How does a helix hold on to a surface that is partly greasy, partly polar and partly acidic? Our target, a DUF1433 domain-containing protein from Carnobacterium, presents methionine, proline and tyrosine in loops, beside threonine and aspartate on strands. A binder has to cover the nonpolar groups while leaving the polar ones suitable partners.

Here is the target: MNENKKKDLLTSESPRIEKYLKYNYENIKSVTFTKVVVTPMGVPHIQGYVNNNEDMSFNAGIYEKHFETALDSTGSEPLTRTDYSFENGFKSVSEIETEETAQSK

And here is the starting minibinder, 75 residues long: NPPMSPEKVREAALELVDFLYLKLESRLENGGGGEAERRAIREAARALADLIRRHPEVAAPVVRDAVPKFRELLQ

The predicted pose of the binder on its target:
Amino acid sequence: MNENKKKDLLTSESPRIEKYLKYNYENIKSVTFTKVVVTPMGVPHIQGYVNNNEDMSFNAGIYEKHFETALDSTGSEPLTRTDYSFENGFKSVSEIETEETAQSK
Amino acid sequence: NPPMSPEKVREAALELVDFLYLKLESRLENGGGGEAERRAIREAARALADLIRRHPEVAAPVVRDAVPKFRELLQ
């Protein structure tokens, strides 16, 4: 993947990843994206950290057309799930957007 | 609940394989993580094995194609 395609991916997916983080994890104040990596399996991943804390890092894999739920906490200081997501599972970006649309009517 | 489509099975298998690959790569570069990380690795390995058992025709090729990449990482 060339640098222009990585930039396009970041532009299109970073708002989705940020929304996912803020809905599913506690106390997410800021999100910093550091790089795009493609695994040997051919799947792009977007990496970064939250709250200006590099120890609270994440890796977001894009297995569908857009990022949905495949985010892993990768740092020495794990991200804390909300009580809701801990009890009920992670909510995908598509599910979050559907709920937002329903509430706006 | 609808059964998983072949496409969803393949996506799940790829996600699990990538997770395990990235964890192995990190441990080789930076050393192992804590107990939570070890538990997550075991859970991912169990989930992948279960997926292969239930959907061998779709999930097994994903794992087979990944084996050489894991071998290269361990060189």

Every structure and outcome here is a model's prediction, untested by experiment. Each step makes replacements in the binder and is compared with the parent, the best design so far.

We begin with p.Glu15Asp/p.Asp18Arg, in the first helix. Glu15 lies against target Tyr63 and Ala70, while Asp18 hydrogen-bonds to target Thr39, His45 and Tyr63 and touches target Met41. Predicted affinity falls sharply, and no reliable complex emerges. Lost hydrogen bonds could be responsible, but the replacements are confounded.

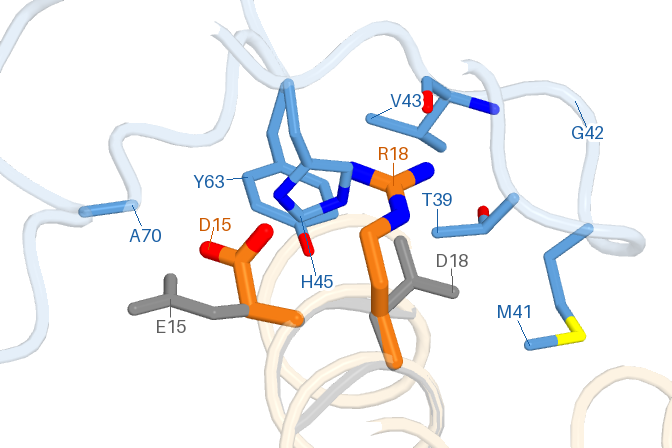
Here is p.Glu15Asp/p.Asp18Arg laid onto the parent's pose near target Thr39, His45 and Tyr63, with old side chains gray, new ones orange and target residues blue. The close-ups each come from a single predicted structure, whose polar contacts are dashed; the discussion ignores those that don't recur across predictions.

Next comes p.Ala66Leu, in the third helix, where alanine grazes target Met41. The calculation disfavors it and finds no dependable placement. Perhaps there is too little room for leucine.

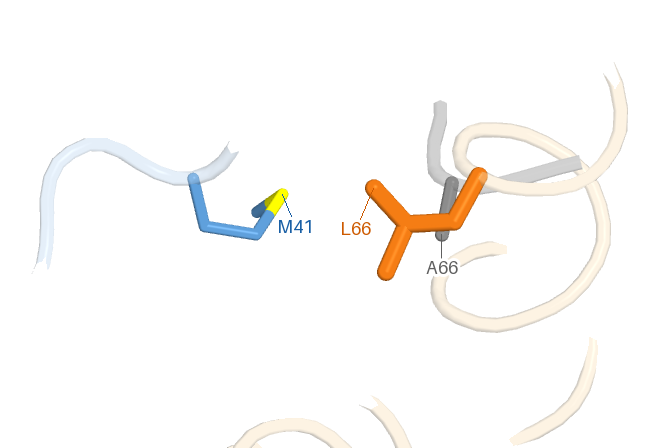
The p.Ala66Leu replacement beside target Met41.

With p.Leu22Tyr, a leucine resting on target Thr39 becomes an aromatic ring. This is predicted to impair binding. The docking becomes uncertain, so contacts offer no explanation.

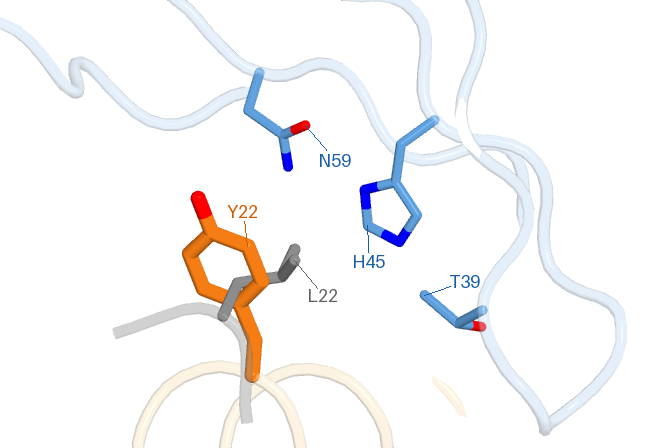
The p.Leu22Tyr replacement with target Thr39, His45 and Asn59.

Now take p.Glu11Ala/p.Glu15Tyr. Glu11 sits near the like charge of target Glu64, and Glu15 contacts target Tyr63 and Ala70. Predicted affinity is essentially unchanged, so the parent stays. The binder shifts: Ala11 meets target Tyr63 and Glu64, Tyr15 touches only target Tyr63, and binder Lys69 leaves target Pro40. Relieved repulsion and altered packing may cancel out.

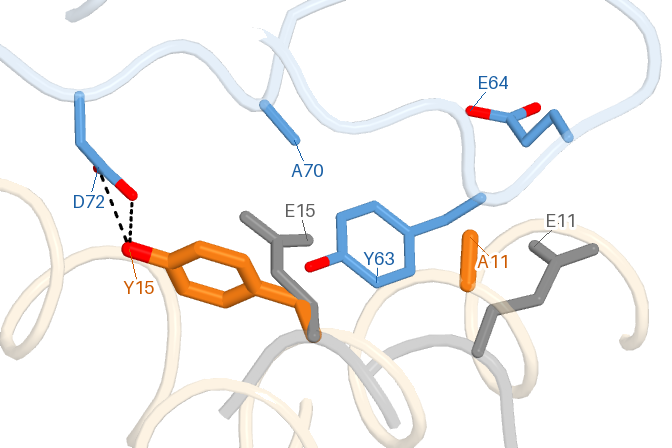
The p.Glu11Ala/p.Glu15Tyr pair with target Tyr63, Glu64, Ala70 and Asp72.

In p.Leu14Phe/p.Asp18Val, we change a leucine lying on target Met41 and Tyr63, and the hydrogen-bonding aspartate. We expect a much weaker binder, and its position is unresolved. Valine's side chain cannot hydrogen-bond and phenylalanine may crowd the site; either could matter.

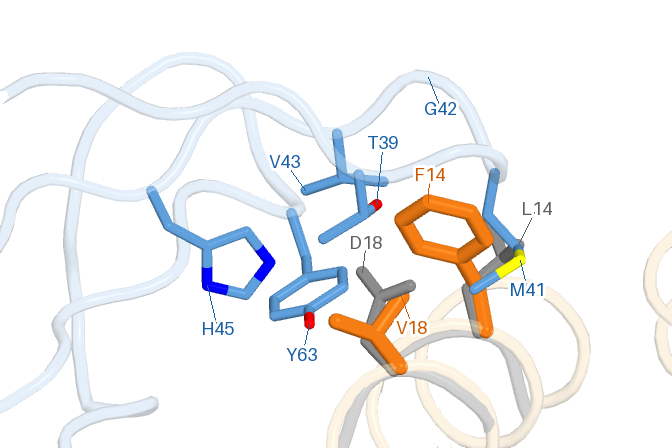
The p.Leu14Phe/p.Asp18Val variant laid onto the parent's pose, with target Thr39, Met41, His45 and Tyr63.

The step p.Phe19Tyr adds a hydroxyl to a ring that only brushes target Asp72. It ranks level with the parent and is not kept. Tyr19 does settle against target Asp72, but that contact apparently adds little.

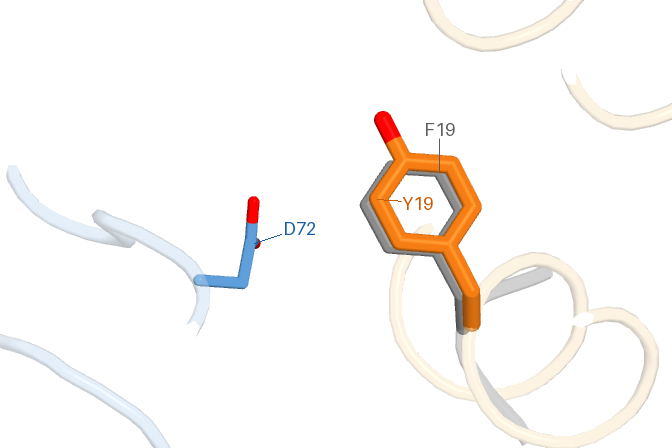
The p.Phe19Tyr replacement beside target Asp72.

Consider p.Glu15Asp/p.Lys69Arg, which preserves both charges. Glu15 touches target Tyr63 and Ala70, and Lys69 leans on target Pro40. The pair is strongly disfavored by the calculation, with no trustworthy pose. Length or shape probably matters at one position or both.

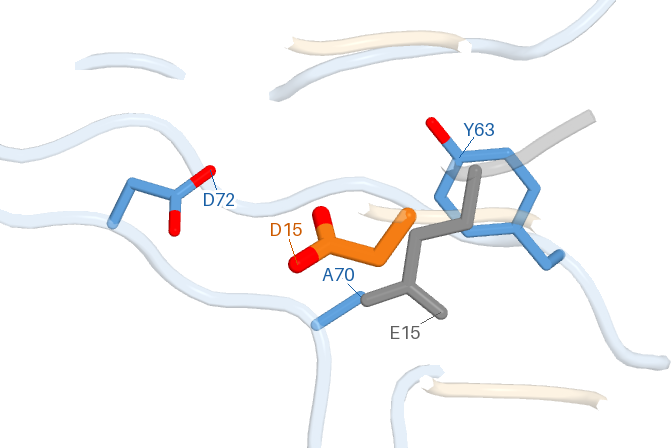
The p.Glu15Asp replacement with target Tyr63, Ala70 and Asp72.

Then p.Leu22Ile/p.Ala66Ile alters the leucine on target Thr39 and the alanine skimming target Met41. The design ranks lower and lacks a convincing placement. Isoleucine branches close to the backbone, which may fit either helical position poorly.

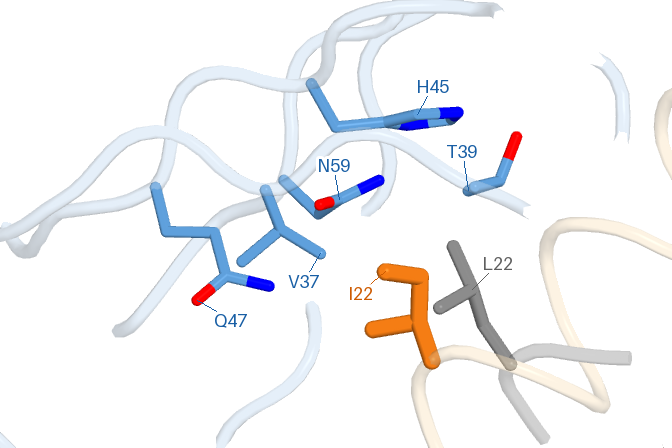
The p.Leu22Ile replacement among target Val37, Thr39, His45 and Asn59.

What about p.Asp18Asn/p.Phe19Met? Asp18 bonds to target Thr39, His45 and Tyr63, while Phe19 hardly reaches target Asp72. Predicted affinity drops steeply, and the complex is poorly defined. Asparagine keeps aspartate's size, so the charge may count, though methionine could share the blame.

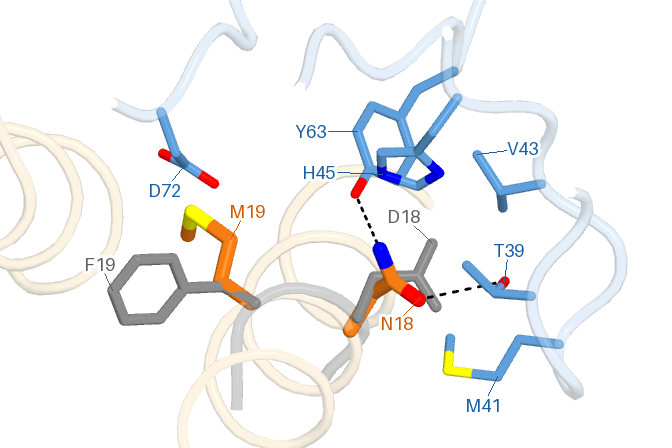
The p.Asp18Asn/p.Phe19Met pair with target Thr39, His45, Tyr63 and Asp72.

With p.Val17Gln/p.Phe19Gly, we replace a valine covering target Met41 and that ring near target Asp72. This is predicted to impair binding severely, leaving no credible arrangement. Glutamine brings polarity to a greasy contact, and glycine may loosen the helix.

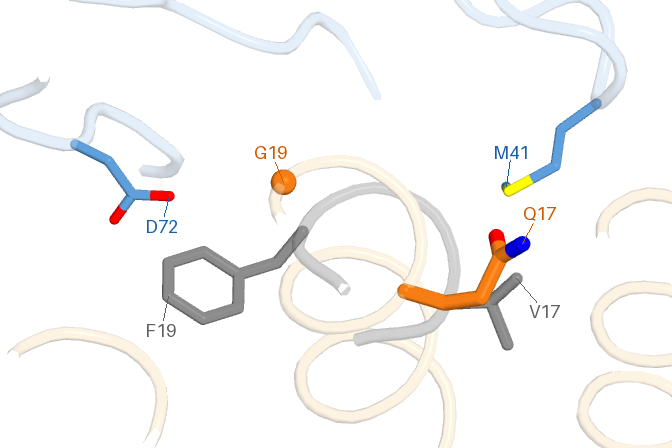
The p.Val17Gln/p.Phe19Gly pair with target Met41 and Asp72.

Now p.Asp18Arg comes alone, replacing the partner of target Thr39, His45 and Tyr63. It ranks far lower, without a reliable pose. This replacement is therefore sufficient for a large predicted loss, probably because a long cation cannot reproduce a compact carboxylate's hydrogen bonds.

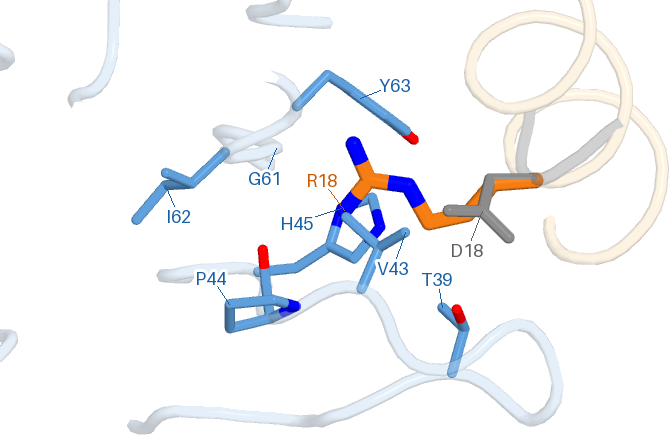
The p.Asp18Arg variant laid onto the parent's pose, near target Thr39, His45 and Tyr63.

The step p.Glu15Arg reverses the charge lying over target Tyr63 and Ala70. Predicted affinity rises, and this becomes the parent. Arg15 keeps both contacts and adds a salt bridge to target Asp72, the likely source of the gain. Binder Ala66 now meets target Met41, while binder Asp18 and Tyr21 let go of it, and Asp18 loses its bond to target His45.

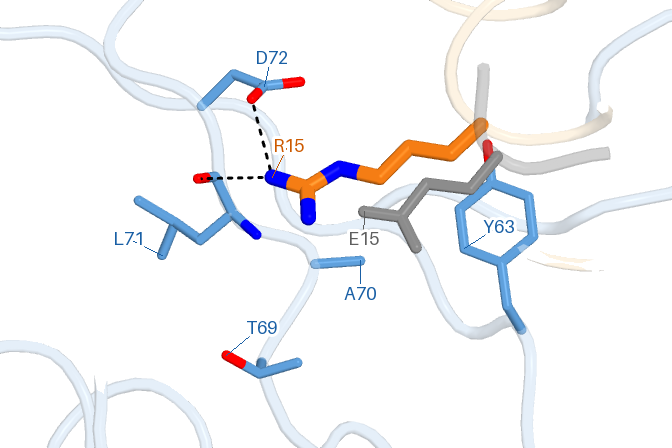
The p.Glu15Arg replacement with target Tyr63, Ala70 and Asp72.

Next, p.Asp65Asn neutralizes a third-helix residue that scarcely touches target Met41. The result is expected to be a weaker binder. Asn65 makes no lasting target contact, and the contacts do not explain the decline.

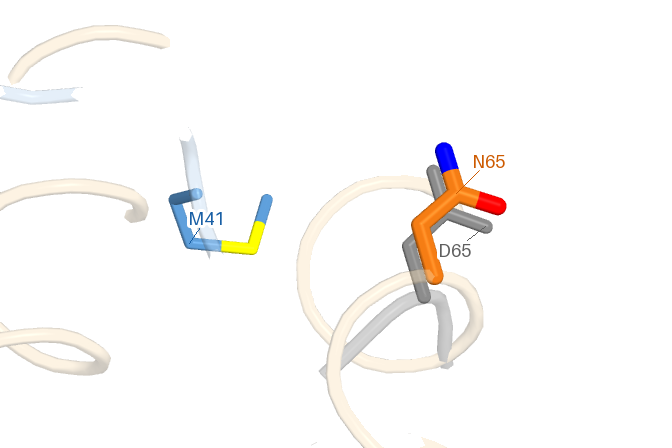
The p.Asp65Asn replacement near target Met41.

We turn to p.Leu22Tyr/p.Glu35Ala. Leu22 rests on target Thr39; Glu35, in the second helix, has no persistent target contact. The calculation strongly favors the pair, giving us a new parent. The binder repositions, with Tyr22 against target Pro40 and Ala35 still off the interface. Binder Glu7 touches target Glu64, Lys8 trades its salt bridge with that residue for a hydrogen bond to target Thr69, and Arg10 bonds to the backbone of target Tyr63. Binder Glu11 also moves away from target Glu64, plausibly easing repulsion. Tyr22 alone was disfavored earlier, so the gain may depend on Arg15, Ala35 or both.

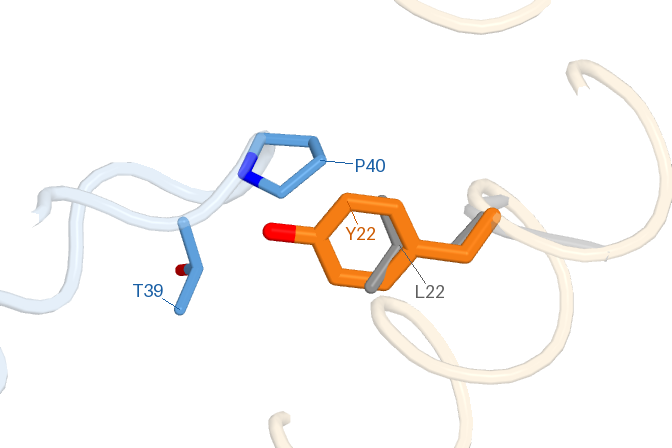
The p.Leu22Tyr replacement with target Thr39 and Pro40, the old binder laid onto the new pose.

With p.Val17Phe, we enlarge the residue covering target Met41. Predicted affinity plunges. Phe17 still touches that methionine, but the contacts just gained by binder Glu7, Lys8 and Arg10 vanish, and binder Glu11 again approaches target Glu64. The ring may be too bulky for the parent's fit.

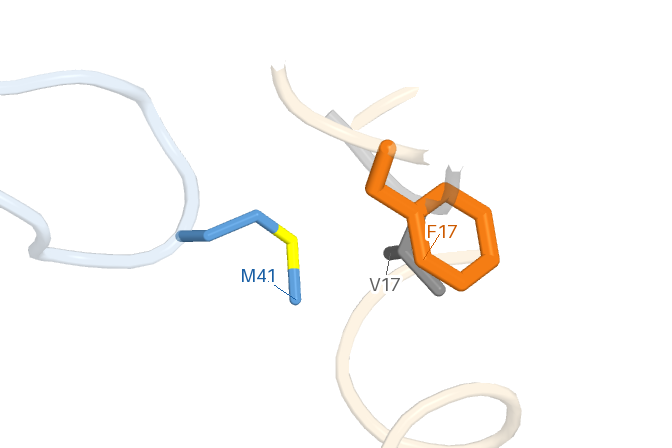
The p.Val17Phe replacement against target Met41.

In p.Tyr22Arg/p.Ala66Glu, charges replace the residues touching target Pro40 and Met41, respectively. The design ranks much lower. In a shifted pose, Arg22 lies on target Thr39 and His45 and forms a salt bridge with target Asp72, while Glu66 stays against target Met41. The contacts of binder Glu7 and Arg10 and the hydrogen bond of Lys8 disappear, a loss the new bridge apparently cannot repay.

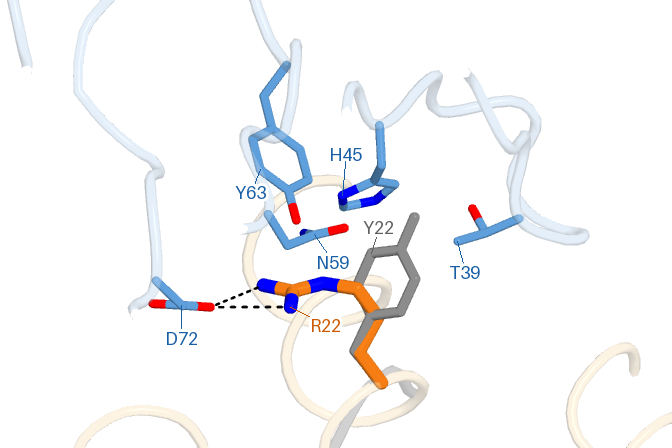
The p.Tyr22Arg replacement with target Thr39, His45 and Asp72, the old binder laid onto the new pose.

Take p.Lys8Arg/p.Tyr22Phe, where Lys8 bonds to target Thr69 and Tyr22 sits on target Pro40. This is predicted to impair binding. The binder moves, Arg8 pairs with target Glu64, and Phe22 lies across target Val37, Thr39, His45 and Asn59. Binder Arg10 loses its backbone bond and Leu14 leaves target Val43, so the overall seating may matter more than the ring's broader contact.

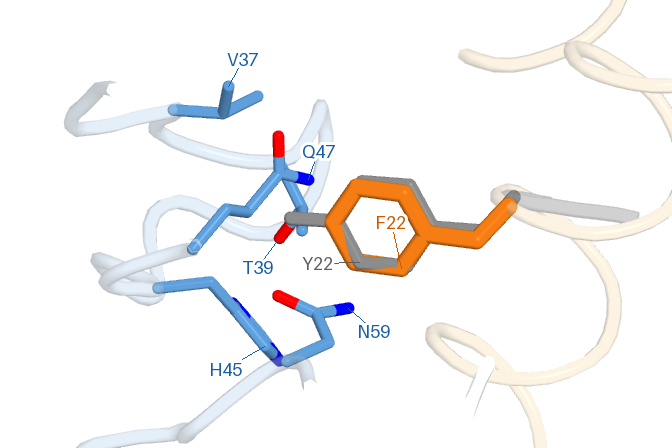
The p.Tyr22Phe replacement with target Val37, Thr39, His45 and Asn59, the old binder laid onto the new pose.

Then comes p.Asp18Val/p.Tyr22Phe. Asp18 now hydrogen-bonds to target Thr39 and the backbone of target Met41, and Tyr22 touches target Pro40. The calculation heavily disfavors the pair. Val18 retains only packing on target Met41, Phe22 turns to target Thr39 and His45, and the hydrogen bonds of binder Lys8 and Arg10 go too. Lost polar anchoring is a likely cause, though neither replacement is isolated.

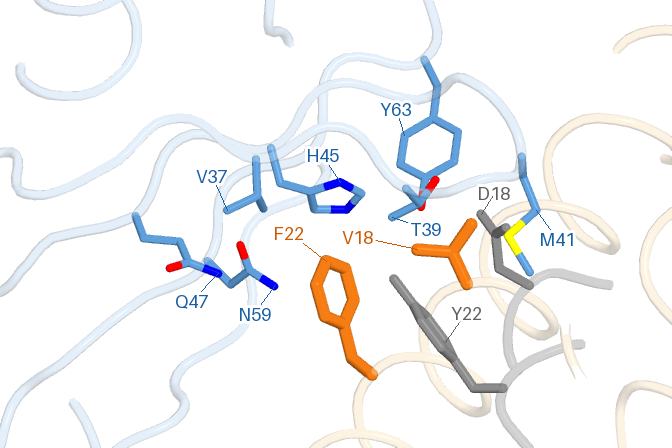
The p.Asp18Val/p.Tyr22Phe pair with target Thr39, Met41, His45 and Tyr63.

The best design overall carries p.Glu15Arg/p.Leu22Tyr/p.Glu35Ala. It is expected to be a much stronger binder than the start, and its interface is modelled with confidence.

Its sequence is: NPPMSPEKVREAALRLVDFLYYKLESRLENGGGGAAERRAIREAARALADLIRRHPEVAAPVVRDAVPKFRELLQ

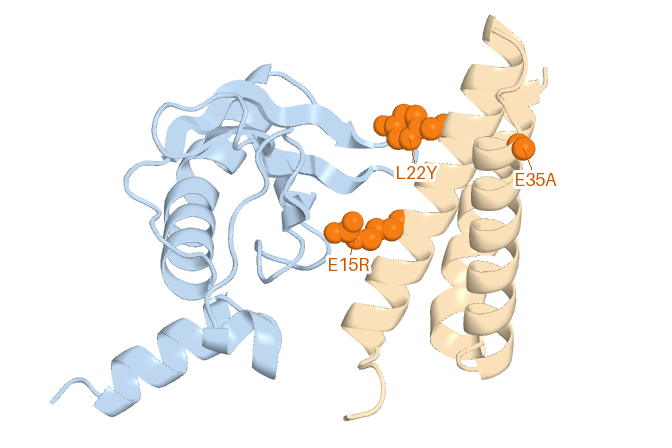
The final complex, with the target pale blue, the binder pale orange and side chains that differ from the start as orange spheres.

So what does this target want? The predictions favor a first helix with aspartate at binder position 18, hydrogen-bonded to target Thr39 and the Met41 backbone, and arginine at 15, reaching across target Tyr63 to Asp72. They favor modest nonpolar side chains around target Met41, namely binder Leu14, Val17 and Ala66, with binder Tyr21 and Lys69 covering target Pro40 and Met41. Tyrosine at binder position 22 is favored in the company of Arg15 and Ala35, in a pose where binder Lys8 and Arg10 bond to target Thr69 and the Tyr63 backbone.

The calculations argue against extra bulk at binder positions 17 and 66 and against neutralizing binder Asp65. Every design that replaces Asp18 or shortens position 15 to aspartate also ranks far lower, although most carry another change. Above all, the predictions favor preserving the fit of the whole helix over adding a contact that disturbs it.